Nanobody design against a MarR family regulator

The target was a MarR family transcriptional regulator from Martelella.

Target sequence: MSAAAVTLFDKPAVAAPRSALTAAQREALRHVHTYRRHRNTLTGGWYLGPKFFKRATIAALVREGLVRREKNTIAGKDYRLELTMAGIMALEKLEKPDAR

Starting nanobody, numbered sequentially along the chain: QVQLVESGGGLVQAGDSLRLSCAASGRTDDTLFLGWFRQAPGKERERVASILPRRNVTDYADSVKGRFTISRDNAKRTLYLQMNTLKPEDTAVYYCAALDWSNRSYWGQGTQVTVSS

Predicted structure:
């Protein structure tokens, strides 16, 4: 096995997000990017713009390294979601037409 | 296919600056990711700085933030790494890498950077 591999980009969620992520996970990833308004609920789920996503859906994106939580600088206790570089790469693959 | 050729490595003193260049040829419009990696003797290759060309998003390893800057000259199809305030810990072979939309990796041959105390 070559020791020089780029390991972050070999994870299925980054390499082949269409097949490696559930539909809910793909939609959540897109919503993190699309909407500025993110609200964490008491049950741990998230509103990303107008749509609610379960805690488990967001946790999977965090576990796969596509999304991270960031404290709201004004409120200190509120969290915002951000795409990591891997998350942006996955999103770009989801947006790319198959023929390109 | 993308071909990458690094240049600009050398022997420098701690505190010095150095700029690495990575000339790209071939089908560069099919590129999702460009980055600089380094490997010191006996250590694993690590990502140093990277850029996503489509959105112009950059990211840096914590150990180089504020000291290194990744940039591109699209007209010259060249990726740069400006390395300021070099430390002996930055001693490594530096590699340019690209990833295409099909997740295929392309690597340069590497350029040695040696920072003496």
């Amino acid at each position: 096995m070559s020791a020089a591999a780029v390991t972050l980009f070999d994870k299925p969620a980054v390499a082949a997000p269409r097949s490696a992520l559930t539909a809910a996970q793909r939609e959540a990833l897109r919503h993190v990017h699309t909407y500025r308004r993110h609200r964490n609920t008491l049950t741990g789920g998230w509103y990303l713009g107008p749509k609610f996503f379960k805690r488990a859906t967001i946790a999977a994106l965090v576990r796969e390294g596509l999304v991270r939580r960031e404290k709201n600088t004004i409120a200190g206790k509120d969290y915002r979601l951000e795409l990591t570089m891997a998350g942006i790469m996955a999103l770009e693959k989801l947006e790319k037409p198959d023929a390109r | 296919q993308v071909q990458l050729v690094e240049s600009g490595g050398g022997l420098v003193q701690a505190g010095d600056s150095l700029r690495l260049s990575c000339a790209a040829s071939g089908r560069t419009d099919d590129t999702l990711f460009l980055g600089w990696f380094r490997q010191a003797p006996g250590k694993e290759r690590e990502r140093v700085a990277s850029i996503l060309p489509r959105r112009n998003v950059t990211d840096y390893a914590d150990s180089v933030k504020g000291r290194f800057t990744i940039s591109r000259d699209n007209a010259k199809r060249t990726l740069y790494l400006q390395m300021n305030t070099l430390k002996p810990e930055d001693t490594a072979v530096y590699y340019c890498a690209a990833l295409d939309w099909s997740n295929r990796s392309y690597w340069g041959q590497g350029t040695q950077v040696t920072v003496s105390s």

All structures and binding effects described here were computed, and none were measured.

1. The first variant was R54F+W101G. The nanobody's R54, in CDR2, had packed against target E92 and formed a salt bridge with E95, while W101, in CDR3, lay against target E92, K93 and K96. Predicted binding was greatly reduced. No reliable complex emerged, perhaps because a charge pair and a broad aromatic surface were removed together.

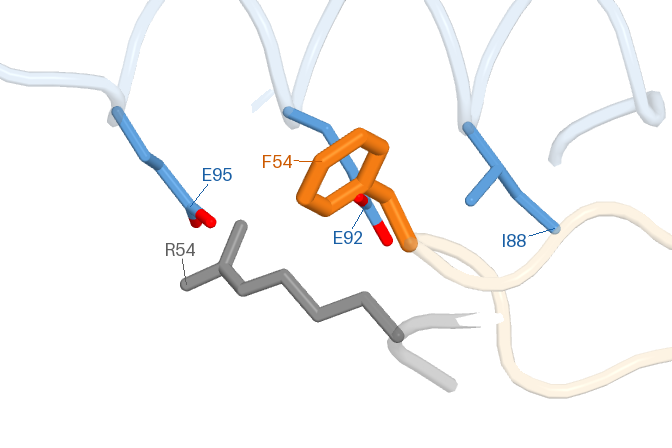
R54F overlaid on the earlier pose near target I88, E92 and E95, with the old side chain gray, the new one orange and target residues blue. In every panel, a dashed line is a polar contact in that particular model; some don't hold up in repeat predictions, and the text doesn't count them.

2. R54Y+T58N replaced the same arginine along with a CDR2 threonine that only grazed target M85. The pair was predicted to diminish binding sharply. The placement was again uncertain; an aromatic ring may substitute poorly for arginine beside the target's glutamates, although T58N could have contributed.

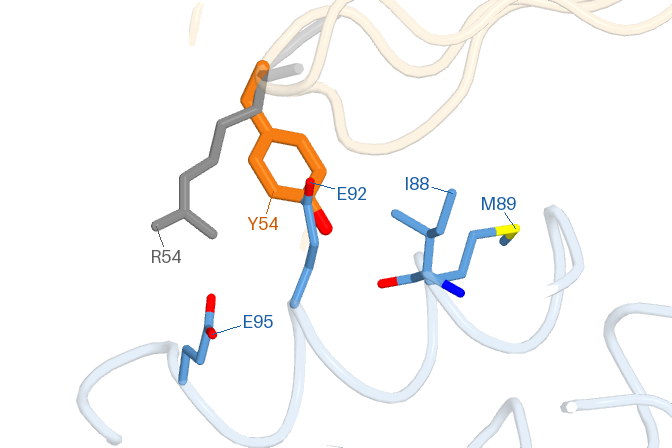
R54Y overlaid on the earlier pose near target I88, M89, E92 and E95.

3. V57F+W101Y changed a CDR2 valine resting on target I88 and the tryptophan lying across target E92, K93 and K96. Predicted binding improved, and this became the working design. F57 covered target M85 as well as I88, and Y101 hydrogen-bonded to target E92 while packing against it and A99. Binder F37, S105 and W107 also gained contact with target F9. Wider hydrophobic coverage and the new hydrogen bond may both have helped.

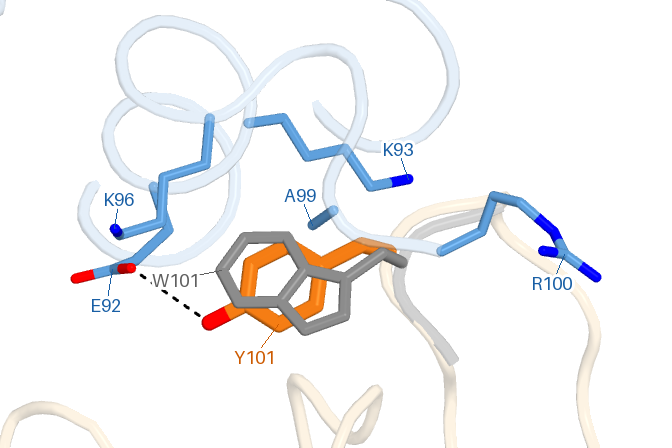
W101Y with target E92, K93, K96, A99 and R100.

4. R55K altered a CDR2 arginine that hydrogen-bonded to target H33, packed against H33, I88 and E92, and formed salt bridges with E92 and E95. Predicted binding was essentially unchanged, and the mutation was not kept. Lysine lost the bridge to E95 but retained the H33 hydrogen bond and the E92 bridge, which apparently sufficed.

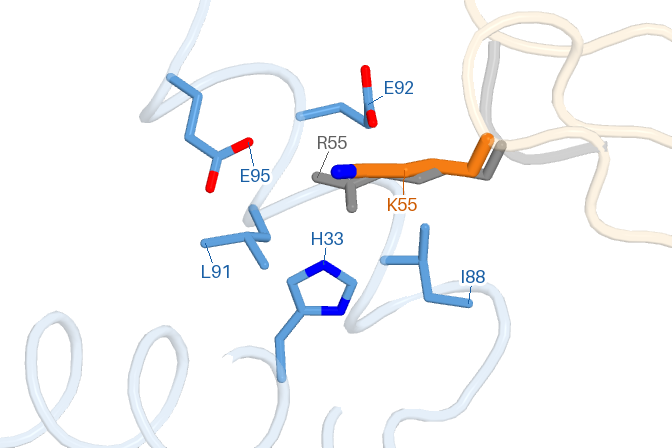
R55K with target H33, I88, L91, E92 and E95.

5. L99A+N103I lay in CDR3, where L99 packed on target F9, and N103 touched target A15 and hydrogen-bonded to K93 and the F9 backbone. A large reduction in binding was predicted. The complex could not be placed with confidence, possibly because alanine offered F9 less surface and isoleucine had no polar group to replace the amide.

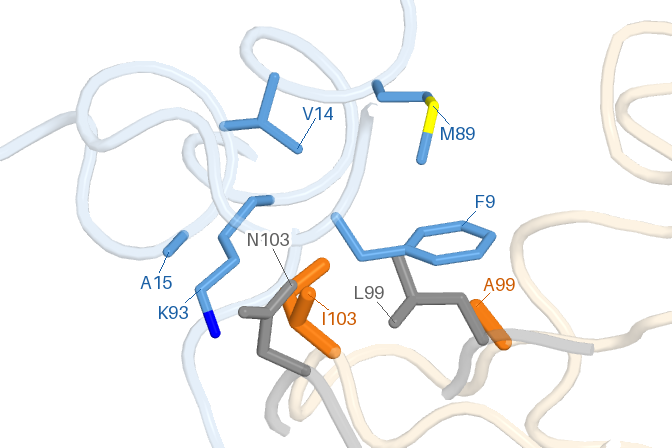
L99A+N103I with target F9, V14, A15, M89 and K93.

6. In S50Q+R54I, the CDR2 serine had scarcely reached target M85, and the arginine had rested against target E92. Predicted binding fell steeply. Q50 packed on M85 and I54 on E92, but binder Y101 lost its hydrogen bond to E92. Crowding near M85 or the loss of positive charge could have been responsible.

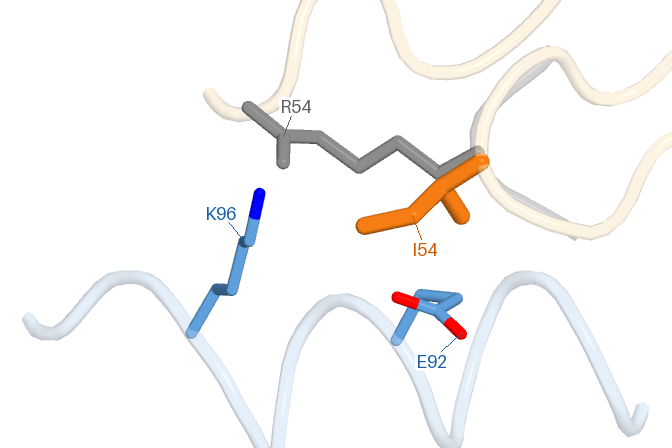
R54I with target E92 and K96.

7. F33L+S102D combined changes to a CDR1 phenylalanine packed against target L8, F9 and M89 and a CDR3 serine with no persistent contact. This variant was predicted to diminish binding greatly. L33 no longer reached L8, binder S105 and W107 lost target F9, and D102 found no partner. The smaller side chain may have loosened the hydrophobic cluster, though the added charge was not tested separately.

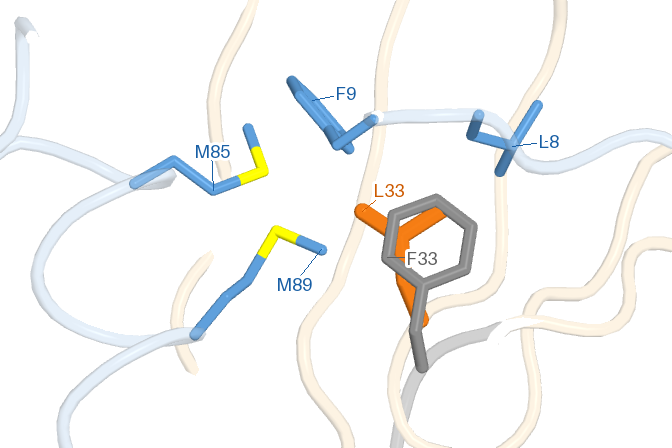
F33L with target L8, F9, M85 and M89.

8. D30S+N103D replaced a CDR1 aspartate that then had no steady partner and the asparagine hydrogen-bonded to target K93 and the F9 backbone. Predicted binding was much reduced. D103 formed a salt bridge with K93 but lost the backbone bond, the nanobody shifted, and its F37, S105 and W107 left target F9. The new charge pair seemingly could not offset that lost packing.

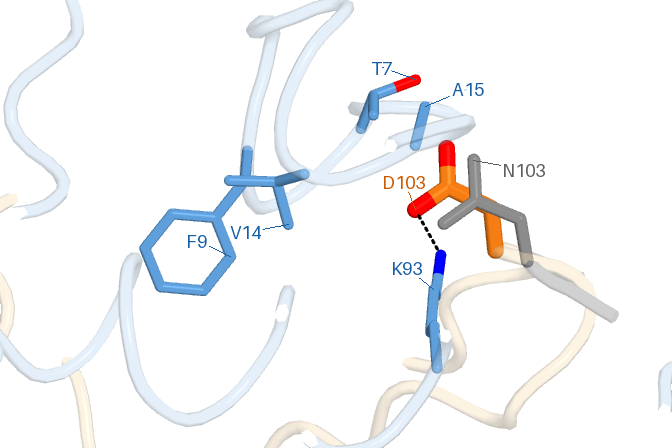
N103D with target T7, F9, V14, A15 and K93.

9. S50G removed the small CDR2 side chain at the edge of target M85. It was predicted to boost binding and entered the working design. Glycine itself hardly touched M85, but binder R47 now packed against that residue and binder A97 against target F9, while binder N103 lost its bond to the F9 backbone. The extra room may have let neighbouring residues settle closer.

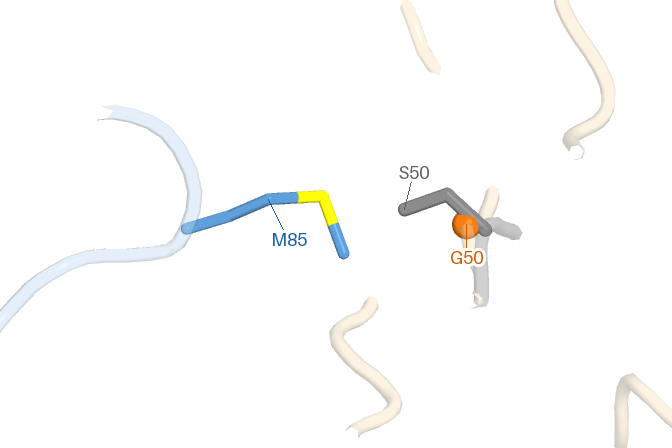
S50G with target M85.

10. R54L+Y101K replaced an arginine that now formed a salt bridge with target E92 and a tyrosine that hydrogen-bonded to E92 and packed against it and K96. Predicted binding dropped heavily. L54 kept only packing on E92, K101 sat close to target K96, and binder D30 lost a salt bridge it had been making with K96. Both lost attraction and repulsion between the lysines were plausible causes.

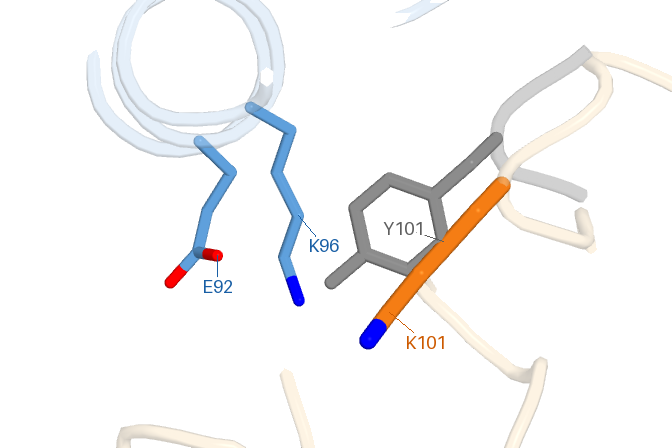
Y101K with target E92 and K96.

11. R55Y exchanged the arginine bonded to target H33, E92 and E95 for an aromatic residue. Predicted binding was reduced. Tyrosine packed on target I88 and E92 and hydrogen-bonded to E92, but the salt bridges and the H33 bond disappeared, as did binder D30's bridge to target K96 and R47's contact with target M85. A neutral hydrogen bond appeared to be a poor replacement for positive charge here.

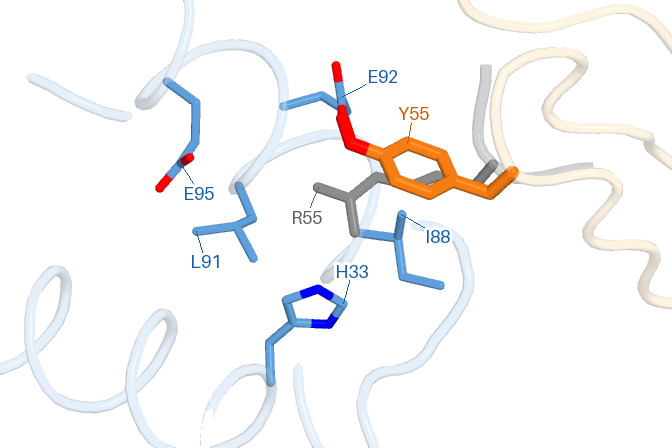
R55Y with target H33, I88, L91, E92 and E95.

12. Y101E put an acid in place of the tyrosine that lay against target E92 and K96. The mutation was predicted to diminish binding severely. E101 formed a salt bridge with K96, but binder D30 lost its own, and the contacts with E92 vanished. The glutamate may merely have taken over an existing partner while bringing negative charge near E92.

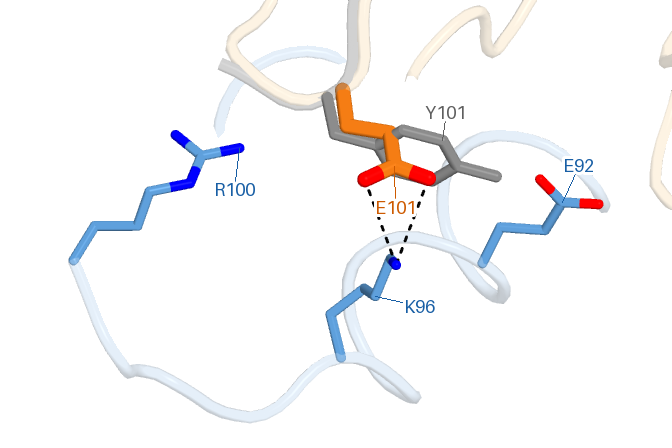
Y101E with target E92, K96 and R100.

13. L32M+F33W altered adjacent CDR1 residues: L32 packed on target M89, E92 and K93, and F33 on target L8, F9, M85 and M89. Predicted binding was far weaker. No dependable pose was obtained. Tryptophan may have been too large for this enclosed site, but its effect could not be separated from that of methionine.

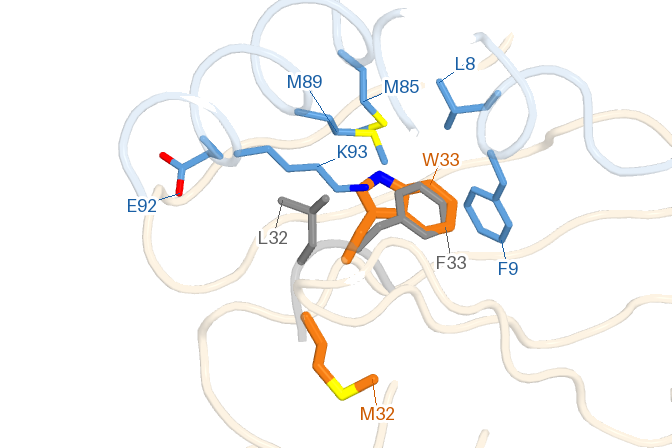
L32M+F33W overlaid on the earlier pose near target L8, F9, M85, M89, E92 and K93.

14. R55Y+F57V changed the arginine paired with target E92 and E95 and the phenylalanine covering target M85 and I88. The predicted reduction in binding was large. Y55 again hydrogen-bonded to E92 without the salt bridges, and V57 only brushed I88. Since R55Y alone had cost less, the comparison suggested that the ring at position 57 provided useful hydrophobic coverage.

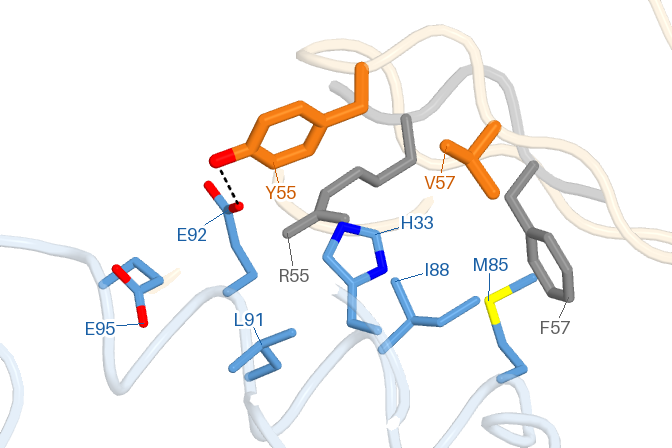
R55Y+F57V with target H33, M85, I88, L91, E92 and E95.

15. I51F+N103P replaced a CDR2 isoleucine marginal to target M85 and the asparagine that touched target A15 and hydrogen-bonded to K93. Binding was predicted to diminish. F51 remained marginal, and P103 kept A15 but lost the hydrogen bond, while binder R55 gained contact with target I88. The missing bond or an altered loop shape may have accounted for the decline.

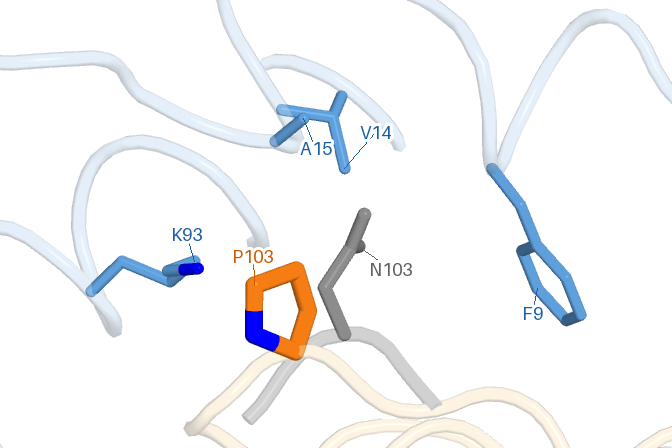
N103P with target F9, V14, A15 and K93.

16. L52V+R55K shortened a CDR2 leucine packed on target M85, I88 and M89 and replaced the arginine bonded to target H33, E92 and E95. Predicted binding improved, and both mutations joined the working design. V52 packed on I88 and E92, while K55 kept both salt bridges and lay along target H33, I88, L91 and E92; binder D59 left target M85. R55K had been neutral in an earlier background, so valine may have helped the lysine seat itself, although L52V was never tested alone.

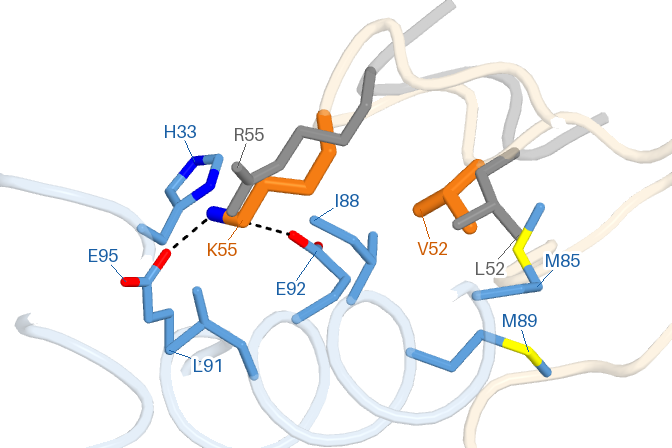
L52V+R55K with target H33, M85, I88, M89, L91, E92 and E95.

17. F33T+R54K replaced the phenylalanine amid target L8, F9, M85 and M89 and the arginine paired with target E92. Predicted binding was strongly reduced. T33 retained only M89, and K54 touched E92 without a salt bridge. The nanobody moved, separating its A97 and W107 from target F9 and its L32 from target K93. Removing the ring probably undermined the cluster, though lysine may also have been an inadequate substitute at position 54.

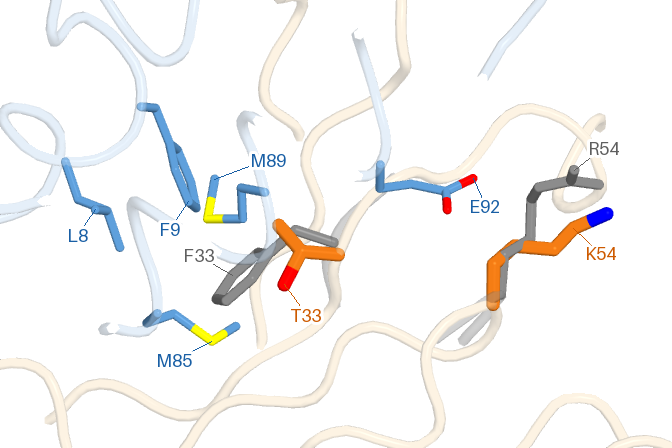
F33T+R54K with target L8, F9, M85, M89 and E92.

18. K55L+S105G changed the lysine bridging target E92 and E95 and a CDR3 serine packed on target F9. Together they were predicted to diminish binding greatly. L55 made only glancing contact with target I88 and E92, and G105 left F9 and just grazed target A5. The result was consistent with a need for charge at position 55, although packing was lost at both sites.

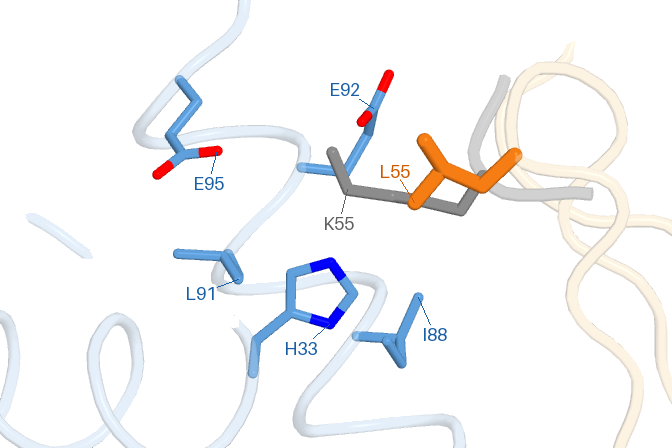
K55L with target H33, I88, L91, E92 and E95.

19. Y101L+S105R replaced the tyrosine against target E92 and K96 and the serine against target F9. Predicted binding was about unchanged, and the working design stood. L101 hardly reached the target, but R105 packed on F9, hydrogen-bonded to its backbone and formed a salt bridge with target D10. Binder R47 gained target L8 and binder N103 bonded to the target A15 backbone, while binder K55 and A97 lost packing on E92 and F9, respectively. Gains and losses may have cancelled.

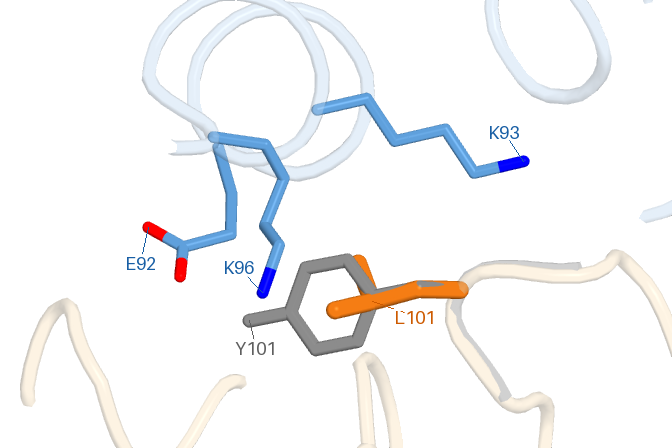
Y101L with target E92, K93 and K96.

The best design was variant 16, which carried S50G+L52V+R55K+V57F+W101Y. Its interface was modelled with confidence, and its predicted binding was greatly improved over the start.

Final sequence: QVQLVESGGGLVQAGDSLRLSCAASGRTDDTLFLGWFRQAPGKERERVAGIVPRKNFTDYADSVKGRFTISRDNAKRTLYLQMNTLKPEDTAVYYCAALDYSNRSYWGQGTQVTVSS

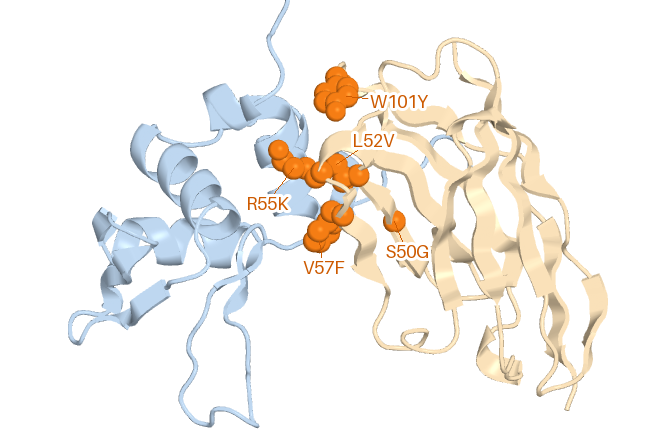
The final complex, with the target pale blue, the nanobody pale orange and side chains differing from the start as orange spheres.

The predictions favored a binder that covered the target's hydrophobic surface at L8, F9, M85, I88 and M89. Phenylalanine at binder position 33 sat at its centre, with L32 alongside, F57 over M85 and I88, and F37, A97, L99, S105 and W107 around F9. Small side chains suited nearby CDR2 positions: glycine at 50 and, together with K55, valine at 52.

Beside this surface, target E92 and E95 favored positive partners, namely arginine at binder position 54 and lysine or arginine at 55. Tyrosine at 101 suited the space between target E92 and K96, with binder D30 pairing with K96, and asparagine remained the preferred residue at 103.

The predictions argued against neutral residues at 55, charged residues at 101, and replacing F33, R54 or N103, although those last replacements were only tested alongside other mutations. A new salt bridge was not favored when it came at the expense of existing contacts, particularly the packing around target F9.